The starting design is a nanobody directed at a DUF1934 family protein from Mycoplasma nasistruthionis. Every structure and outcome here is a computer prediction of binding, with nothing measured in the laboratory.

Target sequence: MNNKIKFKSVFTTLHDNKQQIIQFDAPLTIEEYPEEGFKQLIFNEPKLNQKNIIELYDNKAIFYTDNTTVELLQEGFGDVTINLTVPNNPNPIVMNWFTKVQEFTVSSNYLNFKYQMYSDKDTEAHTEFDLQIEIYQTEAN

Starting nanobody: QVQLVESGGGLVQVGGSLRLSCVVSGSNVVIPLIGWYRQAPGKRREMVADIWYSGRTNYAGSVKGRFTISRDNAKKTSYLQMNNVKPEDTGVYYCRLKNYGGYWGQGTQVTVSS

The two are predicted to dock like this:
Amino acid sequence: MNNKIKFKSVFTTLHDNKQQIIQFDAPLTIEEYPEEGFKQLIFNEPKLNQKNIIELYDNKAIFYTDNTTVELLQEGFGDVTINLTVPNNPNPIVMNWFTKVQEFTVSSNYLNFKYQMYSDKDTEAHTEFDLQIEIYQTEAN
Amino acid sequence: QVQLVESGGGLVQVGGSLRLSCVVSGSNVVIPLIGWYRQAPGKRREMVADIWYSGRTNYAGSVKGRFTISRDNAKKTSYLQMNNVKPEDTGVYYCRLKNYGGYWGQGTQVTVSS
Repeated sequence: MNNKIKFKSVFTTLHDNKQQIIQFDAPLTIEEYPEEGFKQLIFNEPKLNQKNIIELYDNKAIFYTDNTTVELLQEGFGDVTINLTVPNNPNPIVMNWFTKVQEFTVSSNYLNFKYQMYSDKDTEAHTEFDLQIEIYQTEAN
Repeated sequence: QVQLVESGGGLVQVGGSLRLSCVVSGSNVVIPLIGWYRQAPGKRREMVADIWYSGRTNYAGSVKGRFTISRDNAKKTSYLQMNNVKPEDTGVYYCRLKNYGGYWGQGTQVTVSS
């Protein structure tokens, strides 16, 4: 049995209401850490082959990529760190943004996160995300 | 490659203080979130504190008010200041860099003596 992830993220830039969709299926590795109280969903985005890790807790989730770390808290603002590599600069530029979750659903084979992202907690949200994740299995031949 | 090295462990008397350091090495490493964990013999590893690049911190209830986590982003180093230590604080202390699936150091022993 091979684990697979179906990933669909619909995100909307709120200034102009332009919408983009990222959707794919990929092989999935699930790692359990019951002593630490979380599990990890590990997969590569297939177009760019970018590694993604979702670290799942009961009341929060943390998303890791090569250049971003995104915290989703069931309550309150989460932290975001975005690392930008600038040509001819050996020091990356780090931006700190924030999330606020509207919907947080975690089950054994389905995740749904609706959240907004802010450059500043005191301003209007910049982007809204609707992330739906399904975990399923296929038989190995 | 990313490596984490803890230091500063040792013997400390009850009520005393100790400062742990965790140095993260690797080319072009950014440390979005780094944490300290501890494990006493026969017990599960538990979170002690963590700190985001922004400086936001979280503490376990058992150490709140006694321990302070900090970081120096230029030195890629996290510090755990342990004040008013108790026998319950005895254990191996690990730092963890939580991006890229997580990296752990080898640990440093803290022993609180009465």

Residues are numbered sequentially along each chain, not by an antibody scheme. The nanobody lies mainly across the target's strands. CDR1 rests on the target around Thr81 and Asn83, CDR2 meets the acidic pair Glu71 and Asp79, and CDR3 covers the area around Glu55 and Tyr64. From the nanobody's framework, Arg44 reaches target Glu35.

What does P32W do in CDR1? The binder's Pro32 sits against target Thr69 and Thr81. With tryptophan there, the design ranks far lower than its parent, the best design so far, and has no reliable pose. The large indole ring probably cannot fit where the compact proline does.

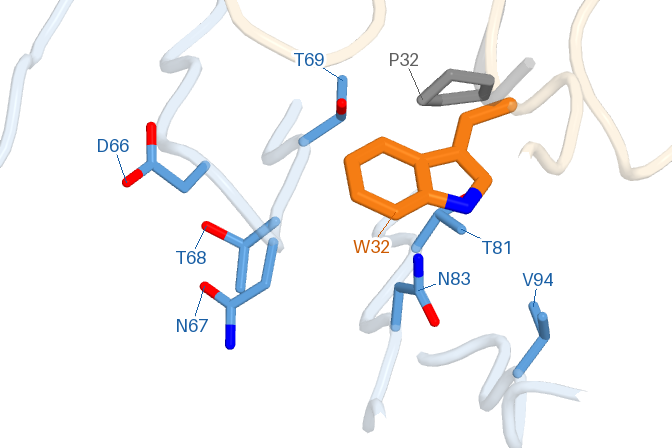
P32W is shown near target Thr69 and Thr81, with the old side chain gray, the new one orange and target residues blue. Throughout, dashed lines are the polar contacts of just the one model drawn; the text follows the consensus of the predictions, so the two can differ.

How does W52R fare in CDR2? The binder's Trp52 lies over target Thr69, Glu71 and Asp79. This step ranks lower, and the nanobody's placement becomes uncertain. Arginine complements the nearby acids in charge, but that apparently does not make up for losing a broad, flat ring.

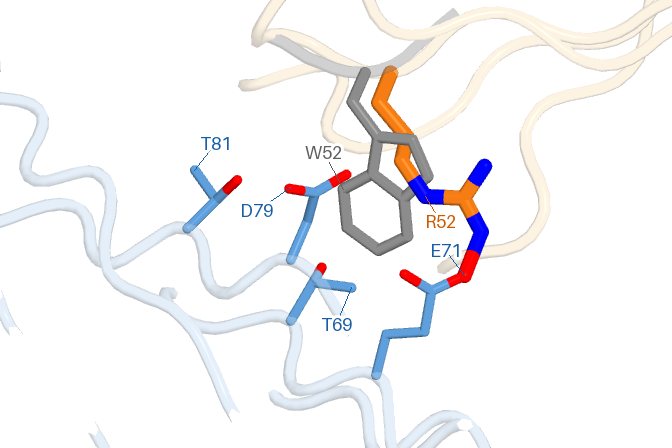
W52R is shown with target Thr69, Glu71, Asp79 and Thr81.

What happens when Y53T and K98R come together? The binder's Tyr53 rests on target Val94, while its Lys98 forms a salt bridge to Glu55, hydrogen-bonds to Tyr57 and lies against Tyr64. The pair ranks higher and becomes the parent. Thr53 only grazes target Thr81 and Asn96, and Arg98 keeps the links to Glu55 and Tyr57. The binder's Tyr100 also gains contact with Lys51 and Thr65. A better-seated CDR3 may be the reason, but neither replacement can be credited alone.

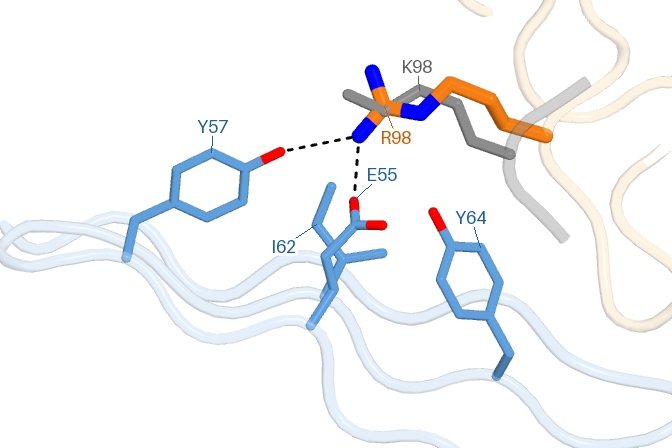
K98R is shown with target Glu55, Tyr57, Ile62 and Tyr64.

What about rearranging the charges of CDR3 with R98E and Y100R? The parent's Arg98 holds target Glu55 and Tyr57, and its Tyr100 touches Lys51, Thr65 and Asp66. The result ranks far lower, with no dependable pose. Repulsion is a likely cause, since Glu98 would face the target's Glu55 and Arg100 would approach its Lys51, though the effects cannot be separated.

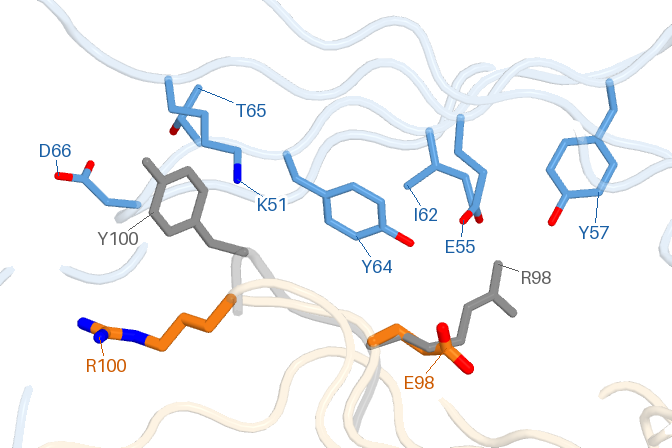
R98E and Y100R are laid onto the parent's pose beside target Lys51, Glu55, Tyr57 and Asp66.

What does Y100I change? It removes the binder's aromatic ring from beside target Lys51, Thr65 and Asp66. The ranking stays about level, so the parent keeps tyrosine. Ile100 touches target Lys51, Ile53, Tyr64 and Thr65, and the binder's Arg56 and Arg98 gain packing against Asp79 and Tyr64, respectively. However, its Val30 leaves Asn83 and Pro92, and its Arg44 loses a salt bridge to Glu35. The gains and losses may cancel.

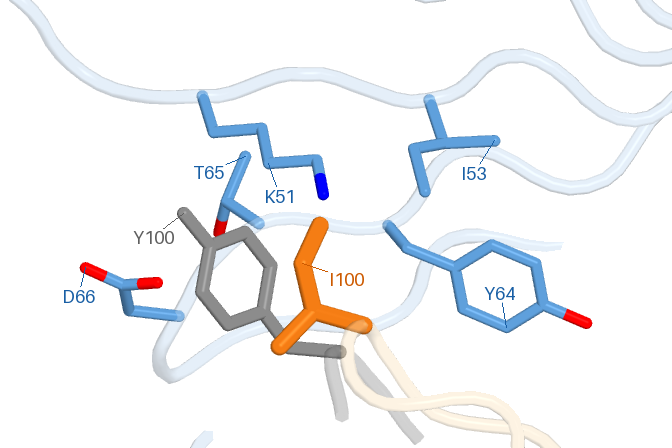
Y100I is shown with target Lys51, Ile53, Tyr64, Thr65 and Asp66.

How does W52K compare with the parent? Here the binder's Trp52 covers target Ile62 as well as Thr69, Glu71 and Asp79. Lysine ranks far lower, and the complex cannot be modelled with confidence. As with arginine, a flexible, positively charged chain seems a poor substitute for the ring's packing surface.

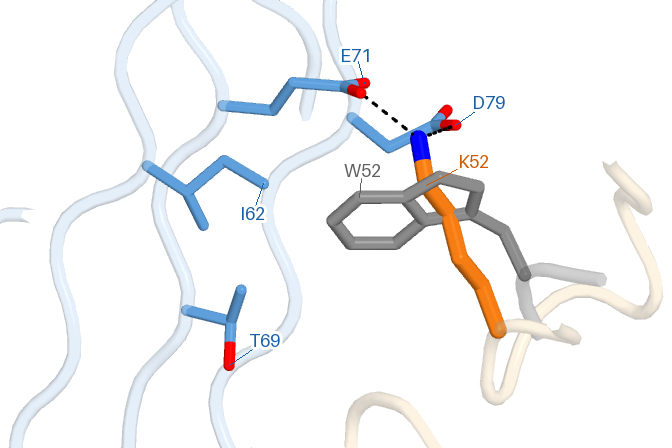
W52K is shown with target Ile62, Thr69, Glu71 and Asp79.

What comes of adding a carbon with V30I? The binder's Val30 nestles against target Asn83, Pro92 and Val94. The variant ranks about the same and is not carried forward. Ile30 retains only the Asn83 contact, which suggests that the exact packing here has some latitude.

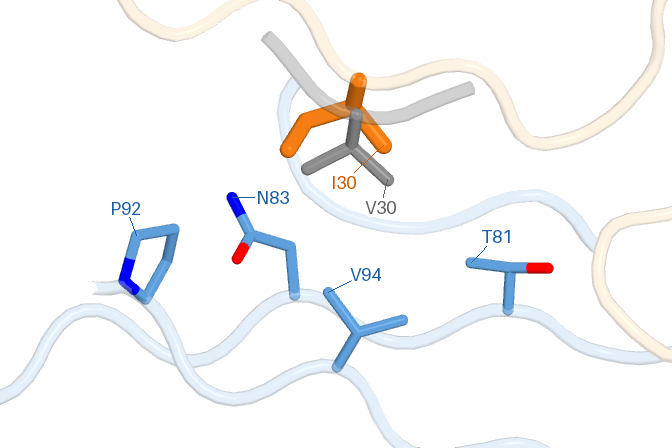
V30I is shown with target Thr81, Asn83, Pro92 and Val94.

How do N28F and S54R fare as a pair? The binder's Asn28 brushes the target loop from Asn89 to Pro92, and its Ser54 hydrogen-bonds to Asp79. Together the replacements rank far lower and leave the pose in doubt. Arginine may crowd a spot suited to a small hydroxyl, but the phenylalanine could also be responsible.

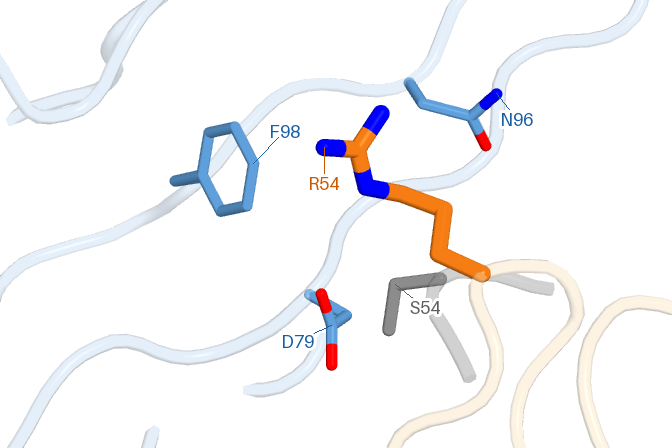
S54R is shown with target Asp79, Asn96 and Phe98.

What does N28Y do by itself? Only the binder's light contact with the target's Asn89 to Pro92 loop is directly involved. The design ranks lower, and no trustworthy pose emerges. So faint a contact does not explain the drop; an aromatic ring might crowd that loop or alter the shape of CDR1.

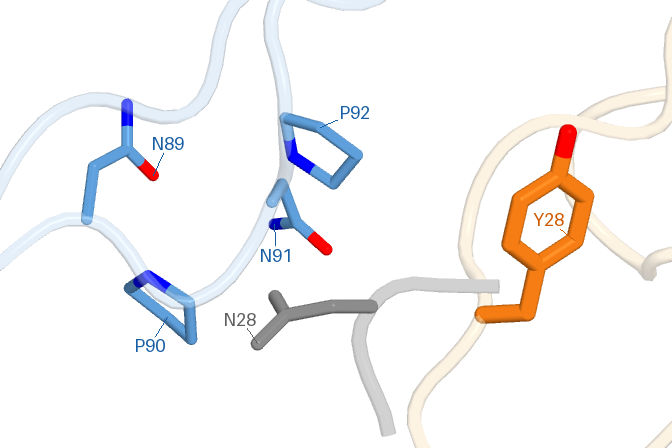
N28Y is laid onto the parent's pose beside target Asn89, Pro90, Asn91 and Pro92.

What is the effect of R56Y? The binder's Arg56 forms salt bridges with target Glu71 and Asp79. Tyrosine sends the design far lower in the ranking, without a convincing placement. A neutral ring cannot balance these neighbouring acids as arginine does, which probably accounts for the loss.

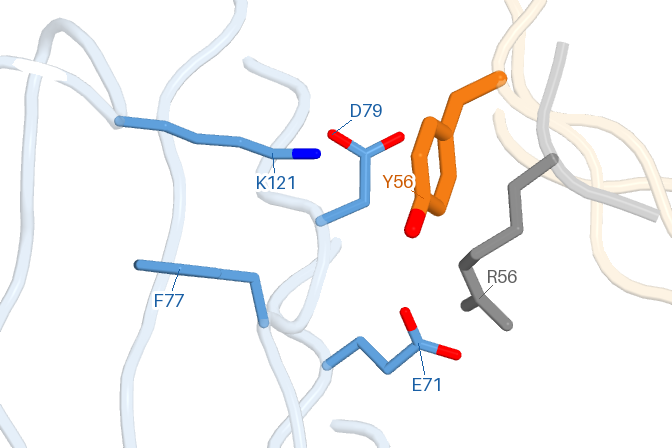
R56Y is shown with target Glu71, Phe77, Asp79 and Lys121.

How does W52R behave now that Thr53 and Arg98 are present? It again removes the binder's tryptophan, which lies on target Ile62, Thr69, Glu71 and Asp79. It ranks far lower than this parent, and the pose is again unresolved. A drop in both backgrounds strengthens the inference that this position needs packing more than charge.

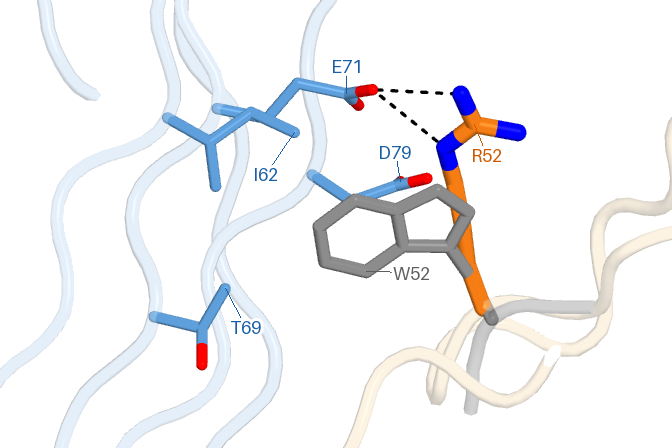
W52R is shown with target Ile62, Thr69, Glu71 and Asp79.

What follows from T53Q? The parent's Thr53 only just reaches target Thr81 and Asn96. Glutamine ranks higher and is carried forward. Gln53 packs against target Val94, as the original tyrosine does, although the binder's Arg44 loses its salt bridge to Glu35. The longer side chain probably spans a gap that threonine leaves open.

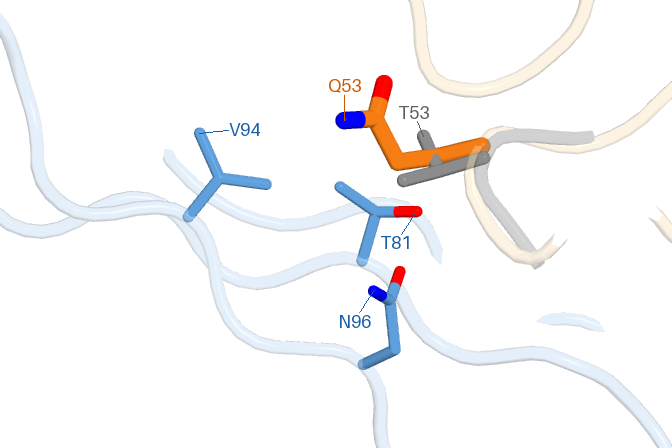
T53Q is shown with target Thr81, Val94 and Asn96.

Where does P32T leave the design? The binder's Pro32 still rests on target Thr69 and Thr81. The variant ranks far lower, with no clear pose. Threonine is close to proline in size, so bulk alone cannot explain both replacements tried here. Proline's ring shape, or its restraint on the CDR1 backbone, is likely what matters.

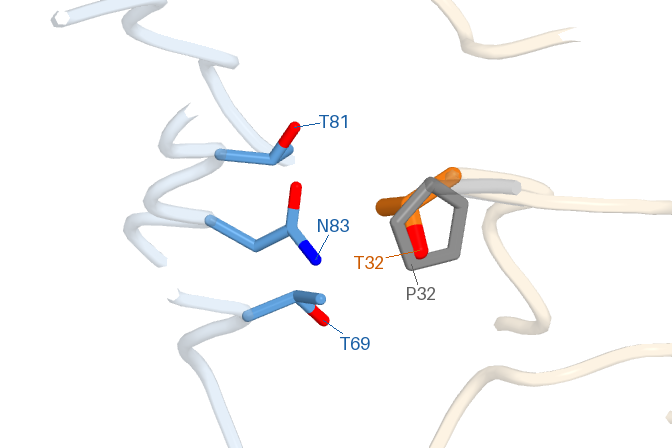
P32T is shown with target Thr69, Thr81 and Asn83.

What does R96M do in CDR3? The binder's Arg96 shares target Glu55 with Arg98, forming its own salt bridge. This step ranks far lower. Met96 makes no lasting contact with the target, suggesting that a long side chain is of little use here without the positive charge.

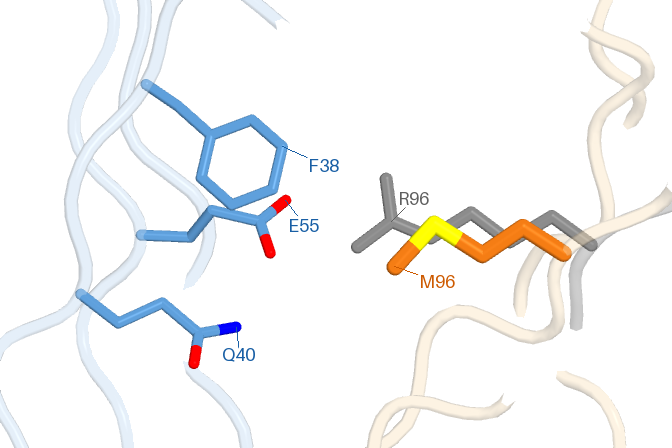
R96M is shown with target Phe38, Gln40 and Glu55.

What happens with L33F and R56M combined? The binder's Leu33 skims target Ile62, while its Arg56 pairs with Glu71 and Asp79. The combination ranks far lower and cannot be placed reliably. Losing the salt bridges would fit the R56Y result, though added bulk at position 33 may contribute.

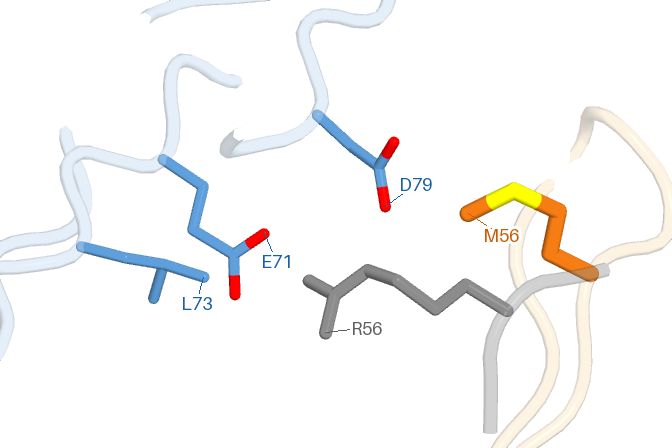
R56M is shown with target Glu71, Leu73 and Asp79.

How does Y100I fare in the parent that carries Gln53? The binder's Tyr100 touches target Lys51, Thr65 and Asp66, as before. This time the replacement ranks far higher and joins the parent. Ile100 lies against target Lys51, Ile53, Tyr64 and Thr65, where its branched hydrocarbon plausibly suits the nonpolar surfaces of Ile53 and Tyr64. Those are the same partners as in the earlier Y100I step, so they do not explain the difference. The parents differ only at position 53, which suggests that the benefit depends on how CDR2 is seated.

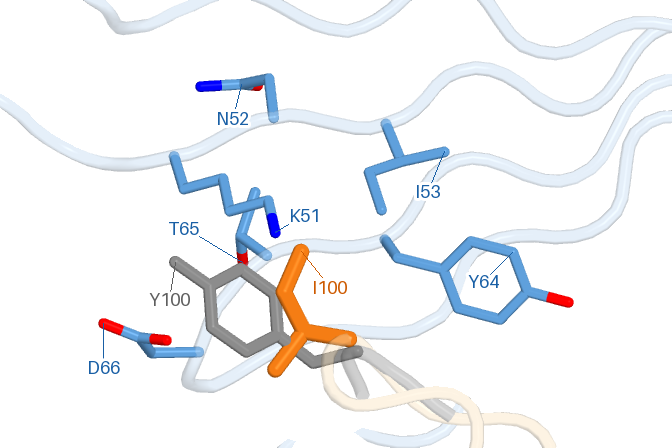
Y100I is shown with target Lys51, Ile53, Tyr64, Thr65 and Asp66.

What about a small side chain, as in W52T? The parent's Trp52 spans target Ile62, Thr69, Glu71 and Asp79. Threonine ranks far lower. It touches and hydrogen-bonds to Asp79 but reaches none of the others, and the binder's Gln53 comes away from Val94. The new bond apparently cannot replace the ring's coverage.

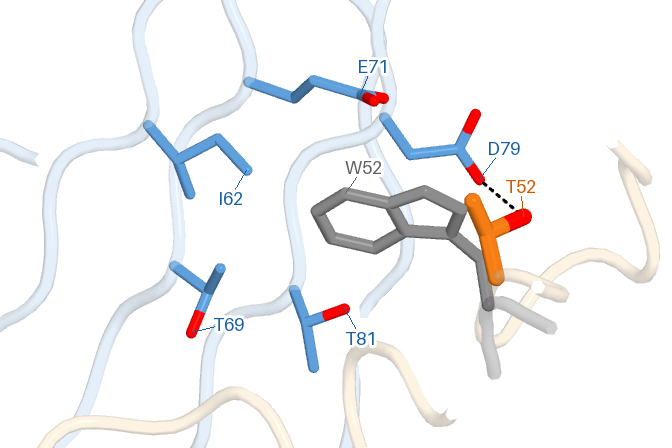
W52T is shown with target Ile62, Thr69, Glu71, Asp79 and Thr81.

What does Q53Y, a return to the starting residue, do? The parent's Gln53 rests on target Val94 and now hydrogen-bonds to Asn96. The two designs rank about equally, and glutamine stays. Tyr53 keeps the Val94 contact, while the binder's Arg96 loses its salt bridge to Glu55. Reaching Val94 may be the main job of position 53; the contacts do not explain why the lost bridge costs so little.

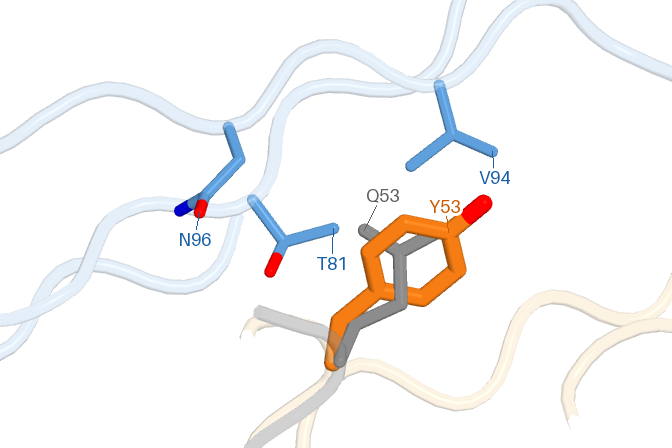
Q53Y is shown with target Thr81, Val94 and Asn96.

Which design ranks highest overall? It is the one carrying Y53Q, K98R and Y100I relative to the start. It ranks far higher than the starting nanobody, and its interface is predicted with confidence.

Final nanobody: QVQLVESGGGLVQVGGSLRLSCVVSGSNVVIPLIGWYRQAPGKRREMVADIWQSGRTNYAGSVKGRFTISRDNAKKTSYLQMNNVKPEDTGVYYCRLRNIGGYWGQGTQVTVSS

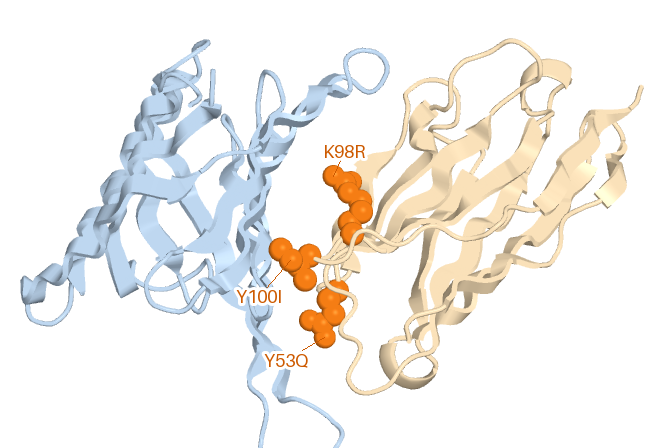
The whole final complex is shown with the target pale blue, the binder pale orange and the side chains changed by Y53Q, K98R and Y100I as orange spheres.

What, then, does this target want from a binder? The predictions favor positive charge at its acidic sites: binder Arg56 against target Glu71 and Asp79, and binder Arg96 and Arg98 against Glu55. They also favor close packing, with the binder's rigid Pro32 on Thr69 and Thr81 and its broad Trp52 reaching from Ile62 to Asp79. Binder Ser54 keeps a hydrogen bond to Asp79, though its value is not tested alone.

At binder position 53, the predictions favor a side chain long enough to reach target Val94, whether glutamine or tyrosine. At position 100 they favor isoleucine against target Ile53 and Tyr64, a gain seen alongside Gln53 but not Thr53. Position 30 accepts valine or isoleucine. They weigh against replacing the binder's Pro32, trading Trp52 for a charged or small residue, neutralizing Arg56 or Arg96, setting like charges opposite each other with R98E and Y100R, and putting an aromatic ring at position 28.